# Substitutions in a minibinder against Immunity protein 51

The target is Immunity protein 51, possibly just one domain of it. Its binding site consists mostly of strands and loops, with a tyrosine contributed by a helix.

Target sequence: MAHPDDFSALEPVRFVAGITASSIIYSPGGPEYHGHSSVLDAHGIEGSGYDFTGALQAVLTDRSPESMSAVGFDPEAGMVSVYGNDTDALLVAAKELHTLIVDAAALDAALHRAAELGFED

The starting design is a helical minibinder of 64 residues: SKLSKKEKKELQDIVNREFRILLMFDEEAIKVLDLLPGEVQELTISILQSIHNAFQAIKAAIKQ

In silico complex, binder last:
Amino acid sequence: MAHPDDFSALEPVRFVAGITASSIIYSPGGPEYHGHSSVLDAHGIEGSGYDFTGALQAVLTDRSPESMSAVGFDPEAGMVSVYGNDTDALLVAAKELHTLIVDAAALDAALHRAAELGFED
Amino acid sequence: SKLSKKEKKELQDIVNREFRILLMFDEEAIKVLDLLPGEVQELTISILQSIHNAFQAIKAAIKQ
Repeated sequence: MAHPDDFSALEPVRFVAGITASSIIYSPGGPEYHGHSSVLDAHGIEGSGYDFTGALQAVLTDRSPESMSAVGFDPEAGMVSVYGNDTDALLVAAKELHTLIVDAAALDAALHRAAELGFED
Repeated sequence: SKLSKKEKKELQDIVNREFRILLMFDEEAIKVLDLLPGEVQELTISILQSIHNAFQAIKAAIKQ
């Protein structure tokens, strides 16, 4: 079972333990944007919480459909928000989201896949 | 009576933001639950879960 400390290496993704559900959150627009800018321009998007959520949904659908089905998504323009009571599924989602944040090639592929699967805004 | 794509997105954004407030109601923020009688604790958790479920219904309705 995943522990809150398991999320500490995944900054800037953060874990929030809640009464009705736990969640992970990420606010795009920090220093990581330097690696993203050409990918975002190529896809015609701003890199919003909605954009990253679509990319994450695509990756989870392909790589961990059980985690995809175990979590809910609550994005805002300025925030990715993934919630649920299955902390192992949240950790899988957090690891995939962290990869999208730190690896521009992974983000590019995920955005392309999101378009194919209909996870665009 | 039907909402435009822009209106649905604005409602989704508002509802998501309000739901985030519930999700930030974490165990450290509500440590005072331990001070409450057991039946009051159970009622409080039940109310929060009902609100959570209501948000799920609202989110689903907006996507329709």

All structures and binding outcomes here are computed predictions, not assay measurements. Each design is compared with its parent, the best design up to that point.

## D13N

Binder Asp13, in the first helix, hydrogen-bonds to target Tyr50. With Asn in its place, predicted affinity falls sharply, and the binder can no longer be placed reliably. The two side chains are nearly the same size, so the carboxylate probably matters, perhaps as a stronger acceptor for the tyrosine hydroxyl.

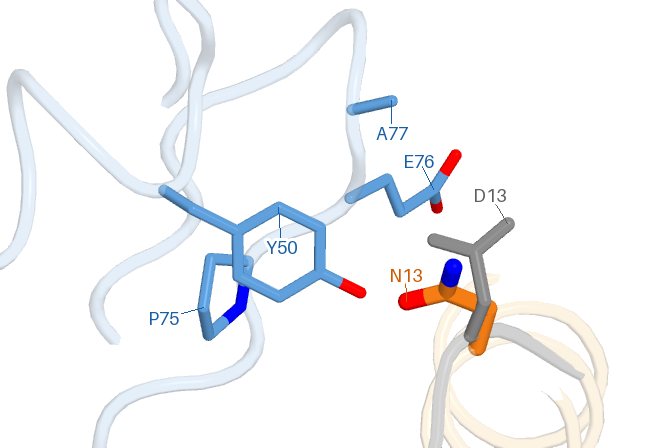
D13N laid onto the parent's pose, with the old side chain gray, the new one orange, and target Tyr50, Pro75, Glu76 and Ala77 blue. The close-ups each come from a single predicted structure, whose polar contacts are dashed; only those that persist from model to model count as bonds in the text.

## I30N

Binder Ile30 rests against target Ile19, a loop residue. The calculation strongly favors Asn here, and this design becomes the parent. Asn30 touches both Gly18 and Ile19 of the target. Binder Asp26 gains a hydrogen bond to the backbone of target Ala21, and binder Gln49 meets target Thr20. A polar, less bulky side chain may let the helix settle against the loop's backbone.

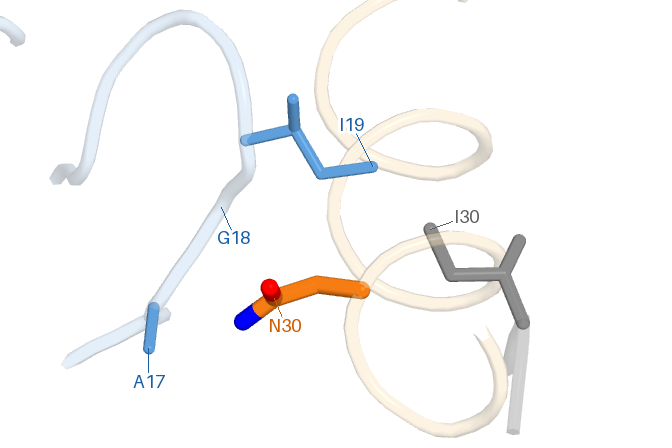
I30N beside target Ala17, Gly18 and Ile19, with the old binder laid onto the new pose.

## F19M+I45K

Binder Phe19 lies against target Asp74 and Tyr83, while binder Ile45, in the second helix, touches target Ile19. The pair is predicted to be highly deleterious, and no dependable complex emerges. Either losing the aromatic ring or putting a charge beside a hydrophobic side chain could be responsible.

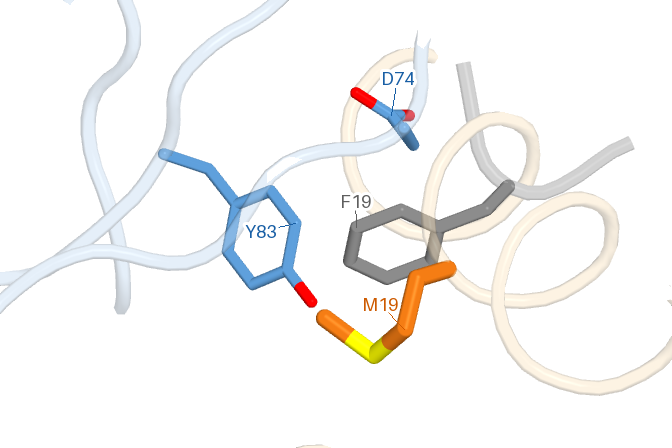
F19M with target Asp74 and Tyr83.

## N16H+F19W

Binder Asn16 contacts target Asp74 and hydrogen-bonds to the backbone of target Pro75. One turn along, binder Phe19 covers target Asp74 and Tyr83. Enlarging both sends computed binding far down and leaves the binding mode uncertain. Crowding is plausible, though this design cannot separate the substitutions.

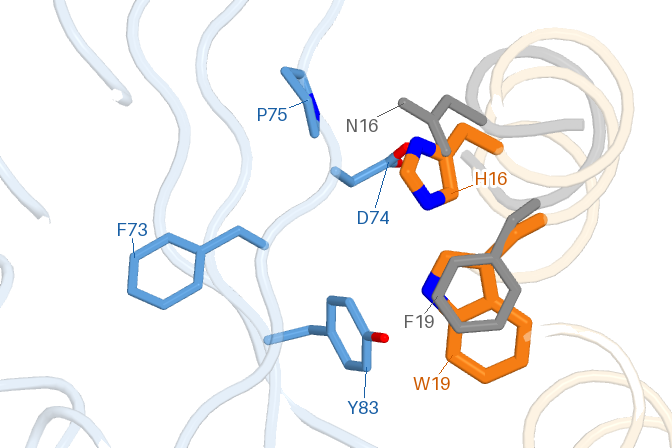
N16H+F19W near target Phe73, Asp74, Pro75 and Tyr83.

## D26N+Q56M

Binder Asp26 hydrogen-bonds to the target backbone at Ile19, Thr20 and Ala21, and to the Thr20 hydroxyl. Binder Gln56, in the second helix, leans on target Tyr83 and hydrogen-bonds to it. This design is inferior by the score. Asn26 keeps hydrogen bonds only to Thr20, Met56 offers packing alone, and binder Lys9 loses its salt bridge to target Asp121. New hydrogen bonds from binder Arg20 and Glu27 apparently do not compensate.

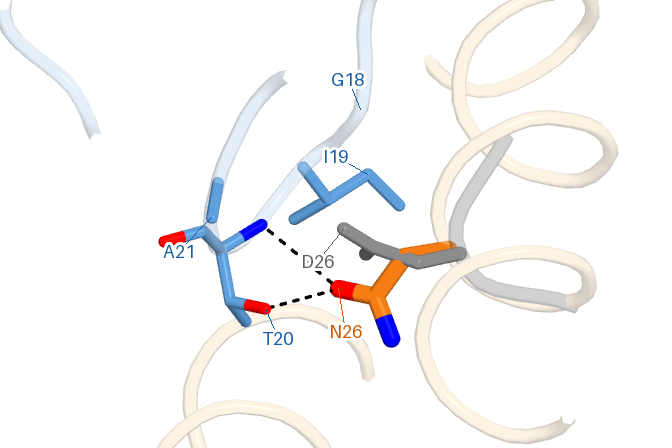
D26N against the target loop from Gly18 to Ala21.

## F19W

Here Trp replaces binder Phe19, next to target Asp74 and Tyr83, with no other change. Predicted affinity drops steeply, and the modelled placement is unreliable. F19W is therefore damaging even without N16H, which suggests that the space suits a phenyl ring but not the larger indole.

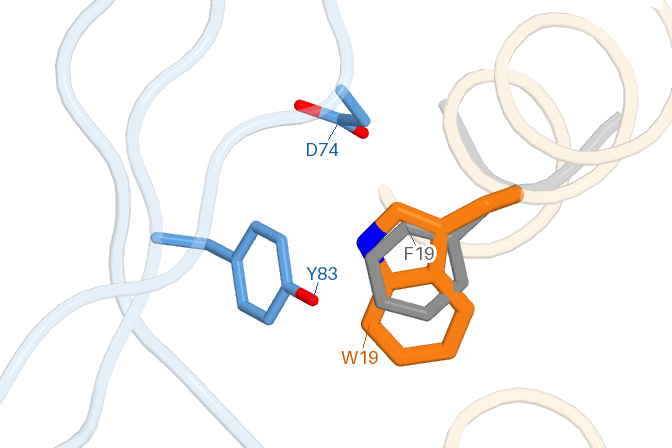
F19W beside target Asp74 and Tyr83.

## L23Y+D26L

Binder Leu23 sits against target Tyr83, and binder Asp26 holds the target loop around Thr20. The calculation heavily disfavors this pair and finds no convincing arrangement. A Leu side chain cannot make Asp's hydrogen bonds, and Tyr may be too large for position 23, but their shares of the loss are unknown.

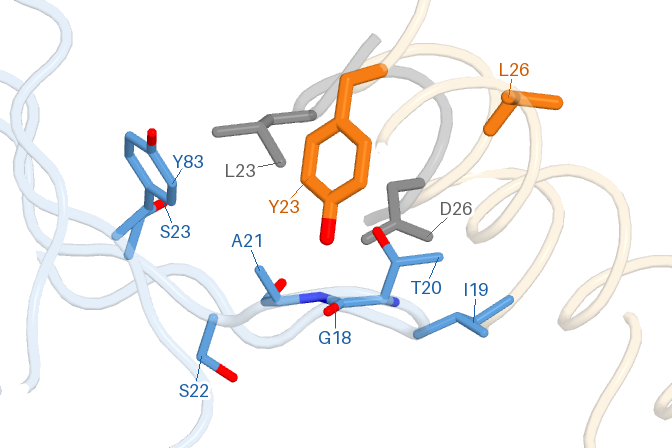
L23Y+D26L laid onto the parent's pose, with target Gly18 through Ser23 and Tyr83.

## D13E+E27S

Binder Asp13 hydrogen-bonds to target Tyr50, and binder Glu27 touches target Val16. Predicted affinity rises, and both substitutions are carried forward. Glu13 keeps the Tyr50 bond and reaches the backbone of target Ala77, despite approaching the like-charged target Glu76. Ser27 hydrogen-bonds to the backbone of target Ala17, while binder Asp26 releases target Ala21. Either new backbone bond could explain the gain.

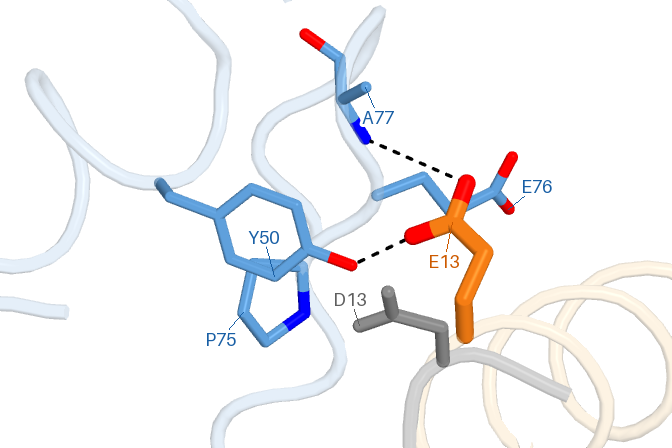
D13E with target Tyr50, Pro75, Glu76 and Ala77.

## Q56L

Binder Gln56 offers target Tyr83 both packing and a hydrogen bond. With Leu, computed binding goes down. The packing survives but the hydrogen bond does not, and neighbouring binder His52 also loses its bond to target Thr20. Hydrophobic contact alone seems insufficient here.

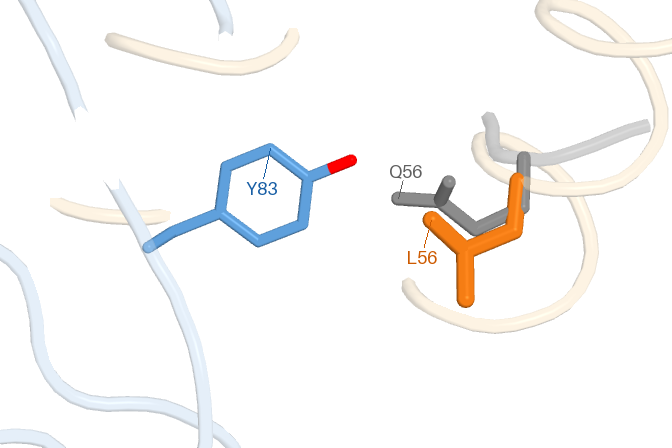
Q56L next to target Tyr83.

## R20Q+Q56Y

Binder Arg20 hydrogen-bonds to the target's strand residues Ser23 and Ser81 and lies against its Ile25 and Met79. Binder Gln56 engages target Tyr83. The combination is predicted to be deleterious. Gln20 retains Ser81 and Met79 and adds a backbone-mediated bond with target Asp74, but loses Ser23 and Ile25. Tyr56 touches Tyr83 without hydrogen bonding. Shorter reach at 20 and the missing amide at 56 may both contribute.

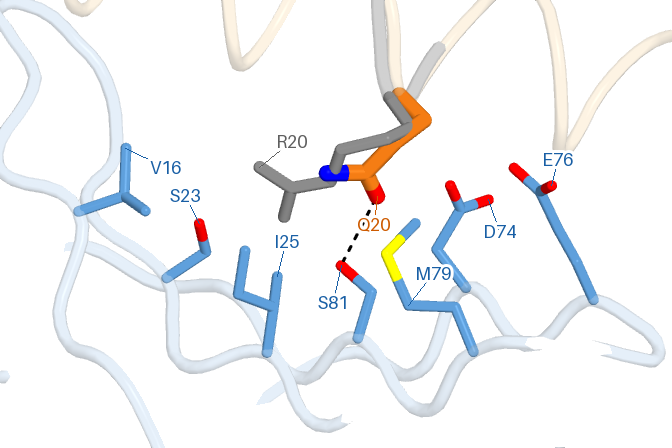
R20Q among target residues including Ser23, Ile25, Asp74, Met79 and Ser81.

## D26H

In this parent, binder Asp26 bonds to the backbone of target Ile19 and Thr20 and to the Thr20 hydroxyl. The His design is far inferior by the score and has no trustworthy docked structure. A bulkier, mostly neutral ring is probably a poor substitute for a carboxylate facing backbone NH groups.

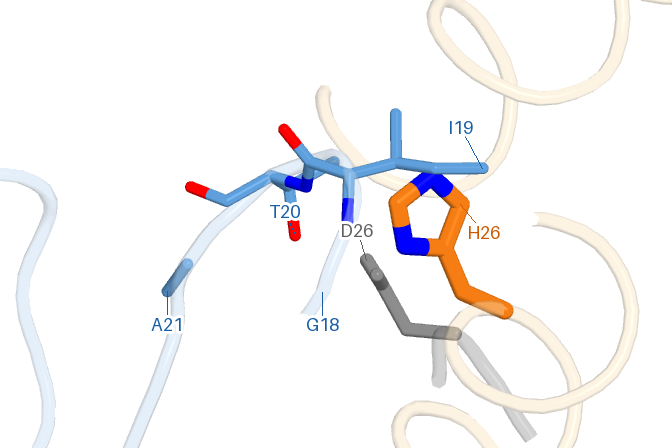
D26H laid onto the parent's pose beside target Gly18 through Ala21.

## M24G+K59S

Binder Met24 contacts target Val16, and binder Lys59, in the second helix, forms a salt bridge with target Asp74. Predicted affinity falls a long way. Neither replacement stays in contact with the target, and binder Glu13 loses its bond to target Tyr50. Beyond the missing contacts, Gly may destabilize the first helix.

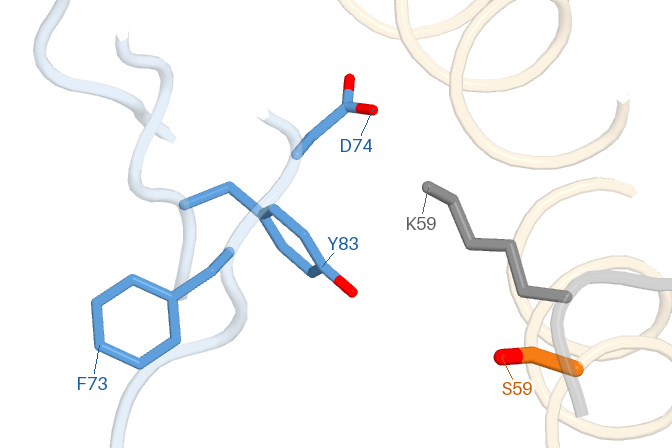
K59S with target Phe73, Asp74 and Tyr83.

## A29V

Binder Ala29 only grazes target Ile19. Changing it to Val is predicted to be neutral, so the parent stays. Val29 does make fuller contact with Ile19, but that brings no clear benefit, perhaps because Val is less suited to a helix.

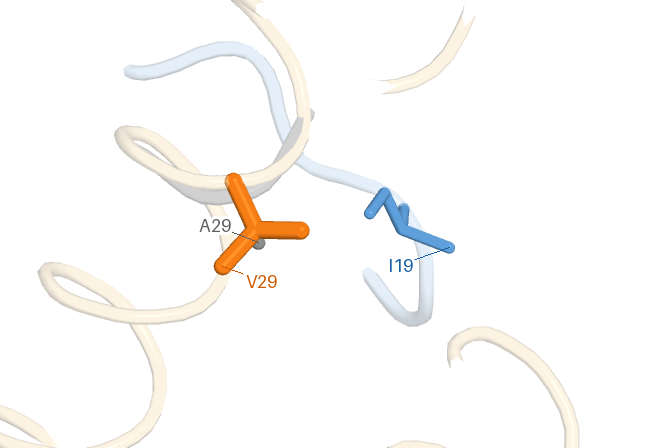
A29V beside target Ile19.

## N16R

Binder Asn16 fits against target Asp74 and bonds to the backbone of target Pro75. Arg is strongly disfavored by the calculation. It merely brushes target Tyr50, Asp74 and Pro75, and the backbone bond disappears. Binder Glu13 and Arg17 also lose contact with target Glu76. This spot appears to need a short polar side chain.

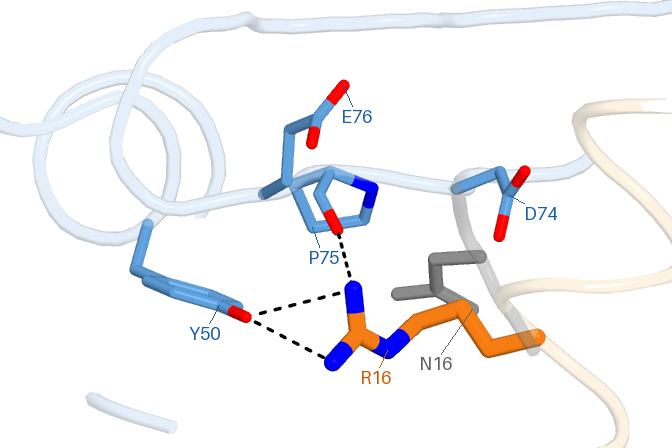
N16R near target Tyr50, Asp74, Pro75 and Glu76.

## A29I+L48V

Target Ile19 has light contact with binder Ala29 and firmer contact with binder Leu48 of the second helix. Computed binding goes down with this pair. Ile29 meets Ile19, but Val48 contacts target Thr20 instead, and binder His52 loses its hold on Thr20. The shortened residue 48 is a plausible cause, although neither substitution is tested alone.

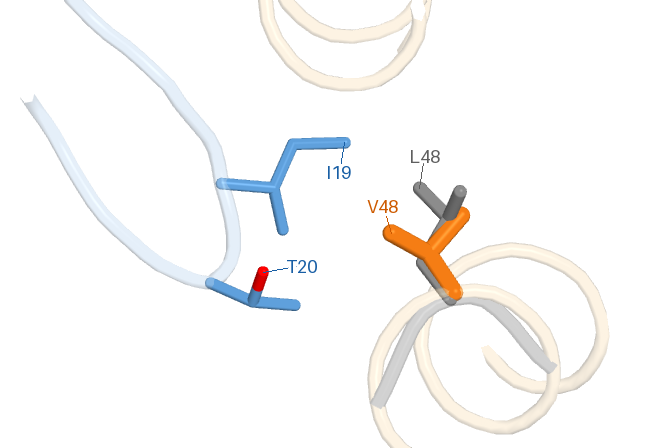
L48V with target Ile19 and Thr20.

## L22F+A29V

Binder Leu22 has no consistent target contact, and binder Ala29 skims target Ile19. Together the substitutions are predicted to be beneficial, and both are kept. Val29 presses against Ile19, Phe22 lightly touches target Thr20, and binder Asp26 regains packing with Thr20. Since A29V alone is neutral, the gain likely needs Phe22, by itself or together with Val29. Its slight contact does not fully explain the effect.

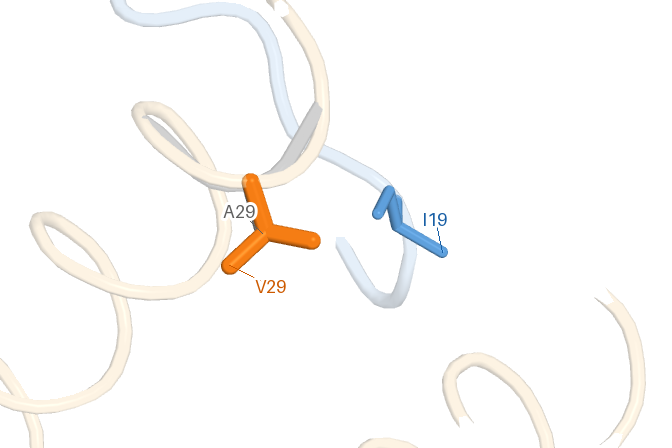
A29V, from the L22F+A29V design, next to target Ile19.

## D26S

Binder Asp26 lies along target Gly18 through Thr20, hydrogen-bonding to Ile19 and Thr20. With Ser, predicted affinity falls greatly. Ser26 scarcely reaches the loop, binder Asn30 leaves target Gly18, and binder Arg20 loses its bonds to target Ser23 and Ser81. Both the reach and the charge of Asp seem important for seating the helix.

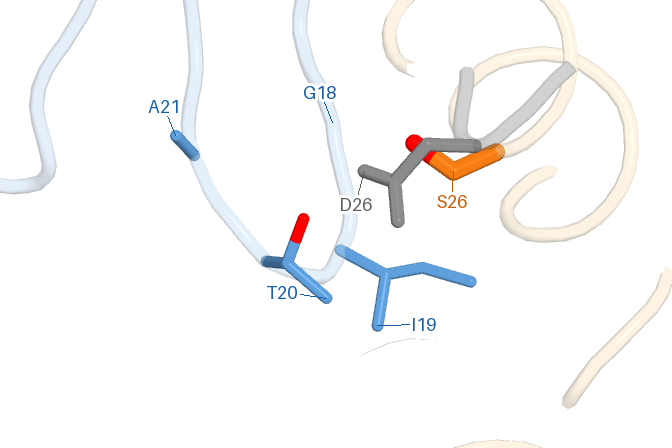
D26S against target Gly18, Ile19, Thr20 and Ala21.

## What this target wants from a binder

The best design overall carries D13E+L22F+E27S+A29V+I30N. It is far superior to the start by the score, and its interface is predicted with confidence.

Final sequence: SKLSKKEKKELQEIVNREFRIFLMFDSEVNKVLDLLPGEVQELTISILQSIHNAFQAIKAAIKQ

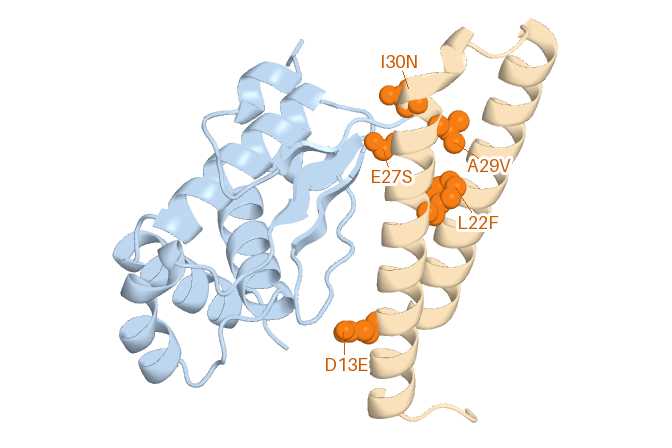
The final complex, with the target pale blue, the binder pale orange and side chains that differ from the start as orange spheres.

The predictions favor polar side chains matched to the target's loop backbones. Binder Asp26 is the clearest case, as every design replacing it fares worse. Asn is strongly preferred to Ile at binder position 30. Across the site, the calculations favor a short Asn16 and an acid at 13 facing target Tyr50, with Glu13 and Ser27 supported only as a pair.

Around target Asp74 and Tyr83, the favored binder keeps Phe19, Leu23, a hydrogen-bonding Gln56 and a positive Lys59. Its long Arg20 reaches the strand serines, Met24 covers target Val16, and His52 bonds to target Thr20. Its hydrophobic Val29, Leu33, Ile45 and Leu48 surround target Ile19, and Phe22 helps in the company of Val29. Several of these roles rest only on paired substitutions or modelled contacts.

The predictions argue against neutralizing binder position 13, replacing Asp26, enlarging 16 or 19, or making 56 purely hydrophobic. Less directly, they warn against a charge at 45 and against shortening 20, 24, 48 or 59.